The starting design was an 81-residue minibinder modelled against the Transamidase GatB domain protein from the Terrabacteria group.

Target sequence: MGTLDDRLTTELKEAMRAGDTTRRDVIRFLRANFKNAQIARVQAPDEGWGDGDRQVERSADRDRPLDDAEELAVVQRQIKQRQDAIEQFERAGRTDLVERERAQLAILQSYLPAGLSVEEIDALVREVIAATGASGPRDMKTVMPLLIERAAGRADSRSLSEAARRLLAGG

Starting design: DYEAFLPFAEPNLERLAEAFAELDEGLSLEELIEAVAFQLLREFIYDTEIPITFDDEFLEFVYRLVRRFFRTNPRFRRRRQ

The structures described here were computed rather than measured, as was every verdict on whether a substitution strengthened, weakened or preserved binding.

The binder lay across a mostly helical surface. Its first helix and the following loop, including A19, F20, L23 and L27, covered the target's R28, F29, R31 and A32. Its second helix ran alongside, with F38 against the target's L97 and R100, R42 forming a salt bridge to the target's E101, and I45 and Y46 resting on the target helix that spans K80 to F89. Farther along, the binder's F54 and D56 reached the target's R94. Each substitution was made on the running best, initially this starting design, and compared with it.

The first design, L59Q in the binder's third helix, was predicted to bind about as well as the start. Leucine had only grazed the target's R94 and L97, whereas glutamine formed a hydrogen bond to R94. A bond at an exposed edge competes with water, which may explain why it brought no clear gain. The substitution was not kept.

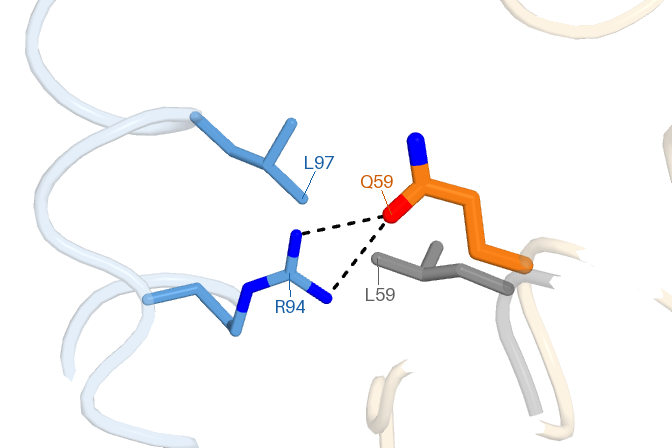
L59Q is shown near the target's R94 and L97, with the old side chain in gray, the new one in orange and target residues in blue. Here and below, any dashes link polar atoms that lie close in one sampled model; a bond that most other predictions lack is treated as absent in the text.

L16I, in the first helix, was predicted to bind better and became the running best. Neither leucine nor isoleucine made steady contact with the target, so the contacts did not explain the gain. Isoleucine branches closer to the backbone and might have altered the binder's internal packing.

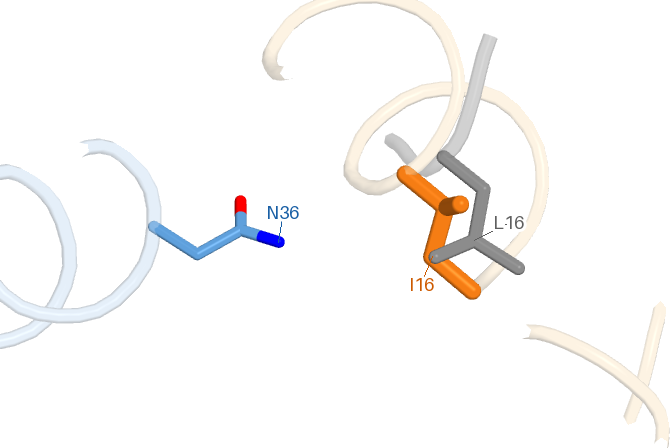
L16I is shown with the target's N36.

For Y46H, in the second helix, the predicted effect was positive. Tyrosine had leaned against the target's R77, K80 and Q81. Histidine gave up R77, kept K80 and Q81, and added a hydrogen bond to the target's D84. Its smaller ring, whose nitrogens can donate hydrogen bonds, appeared to suit this polar patch. The running best now carried L16I and Y46H.

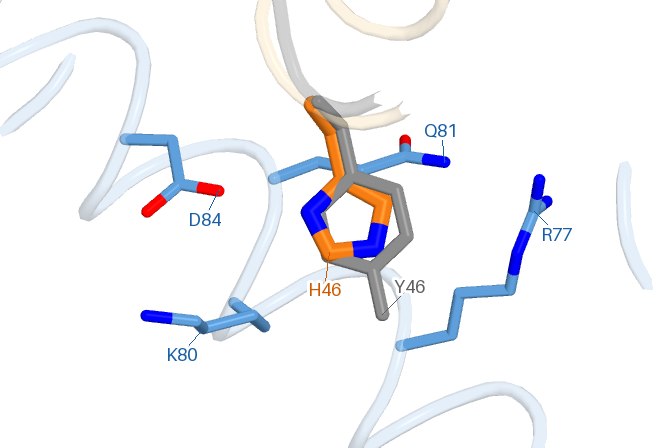
Y46H is shown with the target's R77, K80, Q81 and D84.

The neighboring substitution I45K was expected to give a far weaker binder and was discarded. Isoleucine had nestled among the target's D84, A85, Q88 and F89, while lysine merely brushed D84. The binder's Q39 also lost its hydrogen bond to the target's N33, and R42 its contact with the target's F29. A nearby opposite charge apparently could not make up for losing a compact hydrophobic fit.

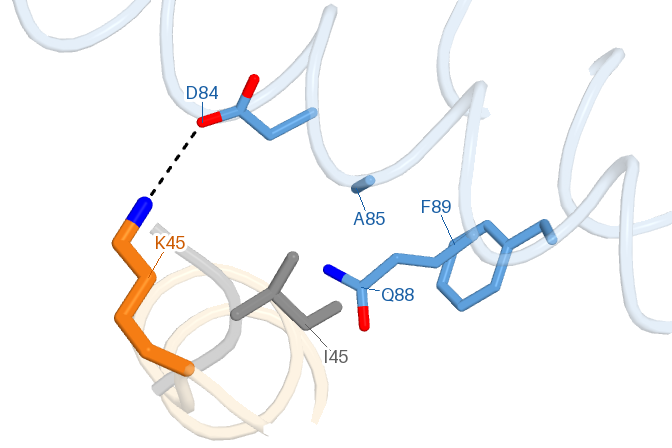
I45K is shown with the target's D84, A85, Q88 and F89.

L23F, in the loop after the first helix, was predicted to bind worse and was not kept. Like leucine, phenylalanine touched the target's R28, R31 and A32, and it added a backbone hydrogen bond to R28, as did the binder's E25. However, E25 lost its salt bridge to R31, and the binder's A35 and Q39 lost contact with the target's F29 and N33, respectively. The larger ring may have shifted its surroundings.

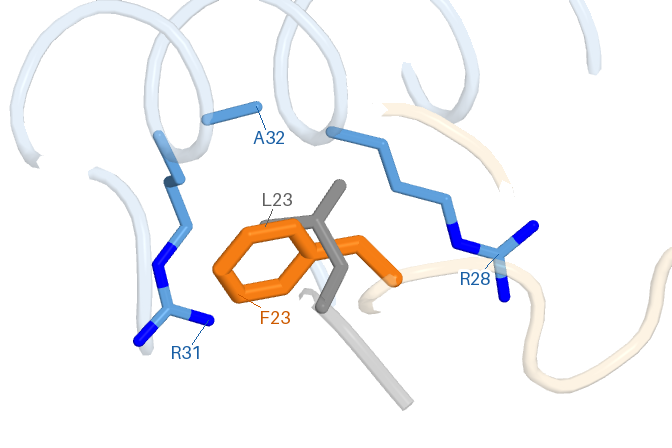
L23F is shown with the target's R28, R31 and A32.

With L23Y, the predicted effect was negative, leaving the running best unchanged. Tyrosine retained the target's R31 and A32 but no longer lay against R28, and the binder's E25 again exchanged its R31 salt bridge for a backbone bond to R28. Together, the two aromatic designs suggested that this spot accommodated leucine more readily than a broad, rigid ring.

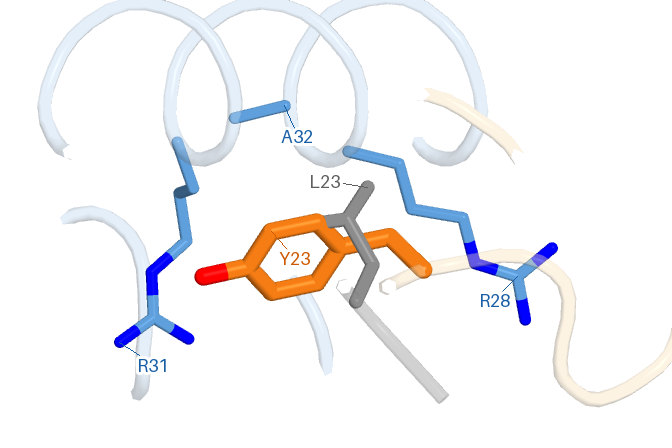
L23Y is shown with the target's R28, R31 and A32.

L27E, in the same loop, was expected to make a weaker binder and was set aside. Glutamate preserved leucine's contact with the target's R28 and added a salt bridge to it, while the binder's Q39 lost its bond to the target's N33. Charged groups are costly to strip of water, and the new pairing perhaps did not repay that cost.

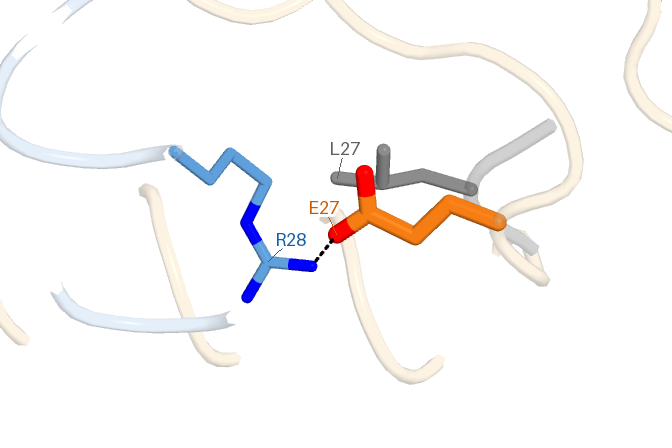
L27E is shown with the target's R28.

The predicted effect of D55Y, in the loop before the third helix, was neutral. Aspartate had scarcely reached the target's R94. Tyrosine settled against the target's F89, A92 and R94 and hydrogen-bonded to Q88, which also gained backbone bonds from the binder's I50 and I52. Meanwhile, the binder's F54 lost its hold on F89, A92 and R94. One aromatic residue seemed simply to have displaced another, and the substitution was not adopted.

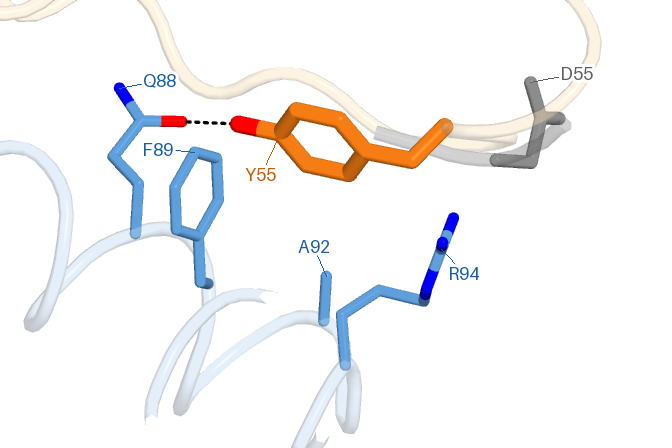
D55Y is shown with the target's Q88, F89, A92 and R94.

I45R was predicted to bind far worse and was dropped. The modelling yielded no reliable placement of the binder, so there were no new contacts to compare with isoleucine's. Taken with I45K, the result suggested that a long, positively charged side chain was a poor match for the surface around the target's A85 and F89.

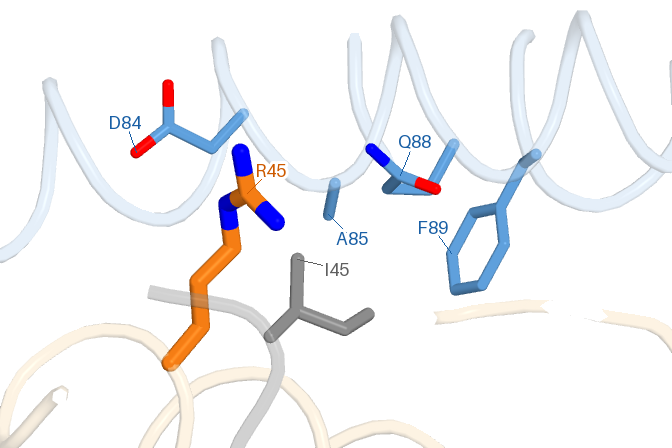
I45R is shown with the target's D84, A85, Q88 and F89.

D56Y, in the third helix, was expected to leave binding about the same. Aspartate's salt bridge to the target's R94 gave way to a tyrosine lying against that residue, and the binder's F54 lost touch with the target's A92. Arginine can partner either a carboxylate or an aromatic ring, and here the two seemed comparable. The running best kept D56.

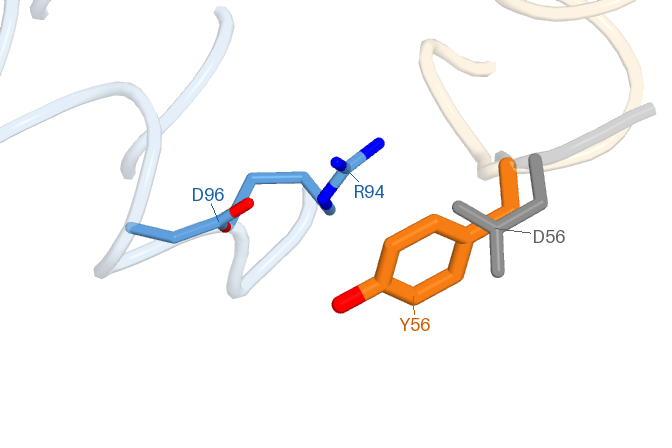
D56Y is shown with the target's R94 and D96.

Q39N, in the second helix, made little predicted difference and was not carried forward. The shorter amide still touched the target's F29 and hydrogen-bonded to N33, but it no longer bonded to Q81. New contacts from the binder's A19, E25 and R42, to the target's K35, R28 and Q81 respectively, may have offset that loss.

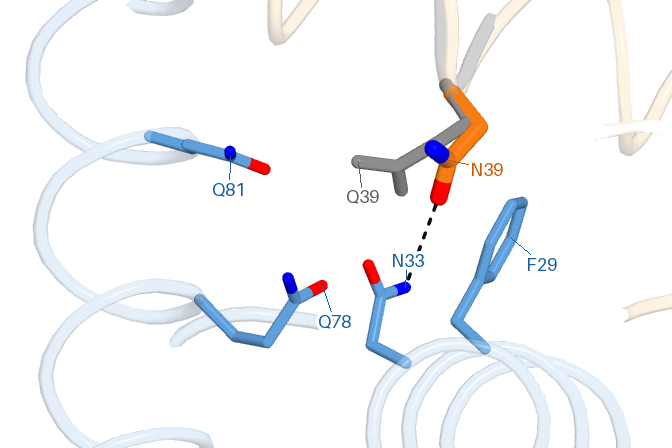
Q39N is shown with the target's F29, N33, Q78 and Q81.

For F20E, in the first helix, the predicted effect was strongly negative, and the running best stood. Phenylalanine had covered the target's F29 and A32. Glutamate instead engaged the target's R28 through a salt bridge and a backbone hydrogen bond. The binder's A19, E22 and E25 also lost contacts, although L27, E34 and L59 gained some. The likeliest cause was the loss of hydrophobic cover over F29 and A32.

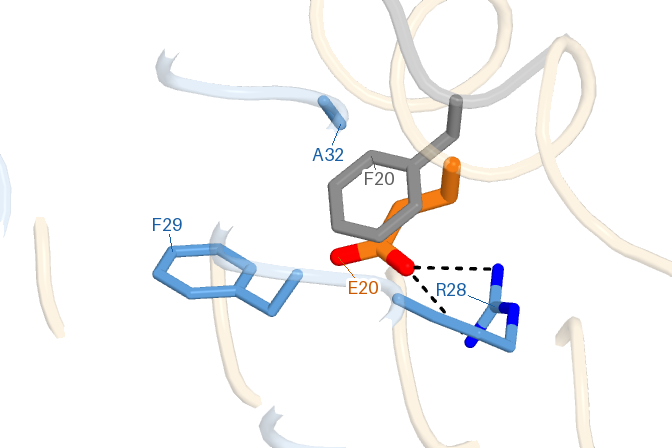
F20E is shown with the target's R28, F29 and A32.

R15Y, in the same helix, was predicted to bind far worse and was rejected. Arginine had rested against the target's N36, which tyrosine only skimmed. The binder's E25 gained contact with the target's R28, but Q39 and F54 lost the target's N33 and A92, respectively. These scattered changes hinted at a shift in seating without fully explaining so large a drop.

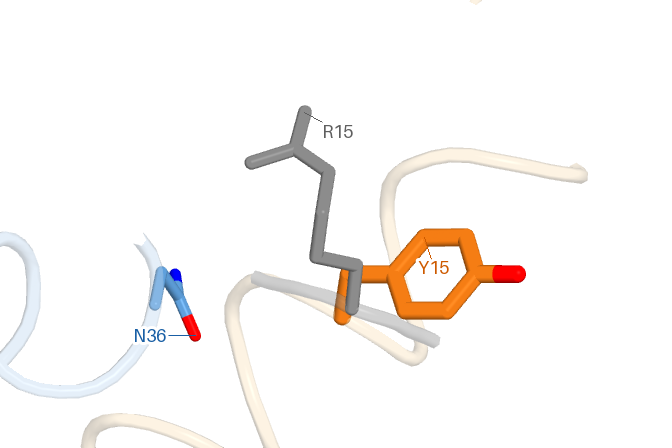
R15Y is shown with the target's N36.

E43L, in the second helix, was expected to be a weaker binder and was not retained. Glutamate had made only glancing contact with the target's N33 and Q81, and leucine did so with Q81 alone, while the binder's E25 gained contact with the target's R28. The contacts offered little explanation, though a hydrophobic group may have been ill suited to these polar neighbors.

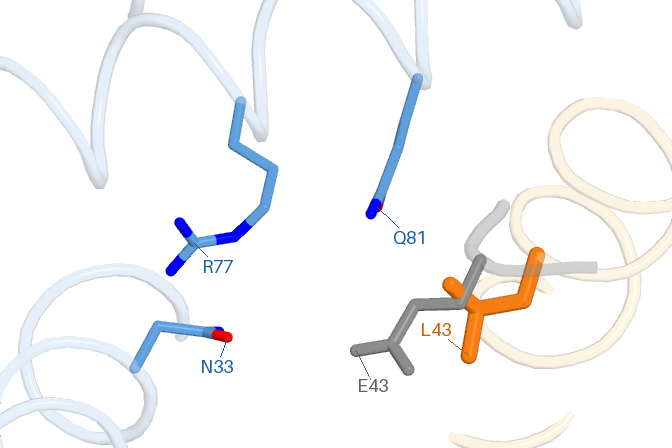
E43L is shown with the target's N33, R77 and Q81.

A35L, also in the second helix, was predicted to bind better and became the running best. Alanine had touched only the target's F29, whereas leucine reached both F29 and R28, plausibly filling space that a methyl group left open. The binder's E25 came to rest against R28 and lost its R31 salt bridge. That bridge had also vanished in the L23 designs, so its loss alone did not appear decisive.

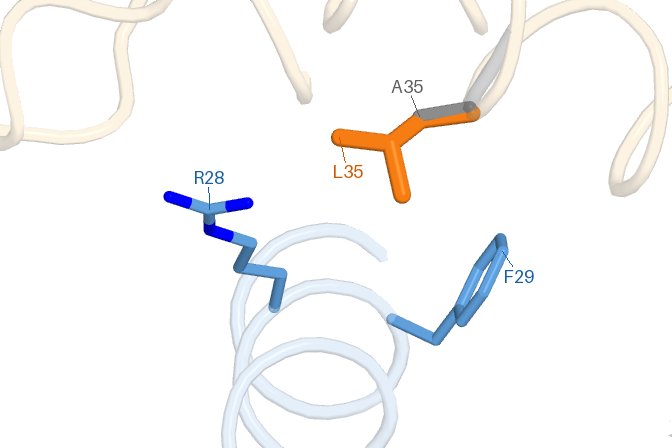
A35L is shown with the target's R28 and F29.

The best design overall combined L16I, Y46H and A35L. It was predicted to bind far better than the start, and its interface was modelled with confidence.

Final design: DYEAFLPFAEPNLERIAEAFAELDEGLSLEELIELVAFQLLREFIHDTEIPITFDDEFLEFVYRLVRRFFRTNPRFRRRRQ

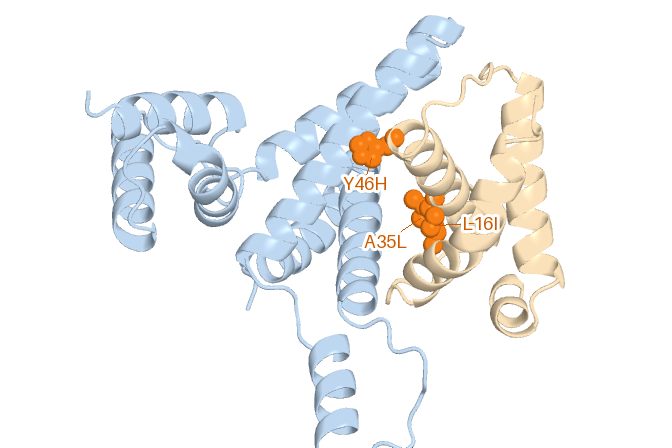
The whole final complex is shown with the target in pale blue, the binder in pale orange and the side chains that differ from the start as orange spheres.

For this target, the predictions favored hydrophobic cover over R28, F29 and A32, supplied by the binder's F20, L23, L27 and L35, and a compact hydrophobic residue at binder position 45 against the target's A85 and Q88. Among the polar positions, they favored histidine at 46 beside the target's D84, arginine at 15 and glutamate at 43, and they accepted either amide at 39. Isoleucine was preferred at 16 for reasons the contacts did not reveal. The binder's F38 and R42 stayed in the modelled interface but were never varied, while the substitutions at 55, 56 and 59, near the target's R94, made little predicted difference. The predictions argued against aromatic rings at binder positions 15 and 23, leucine at 43, positive charge at 45, and trading hydrophobic contact at 20 or 27 for a salt bridge.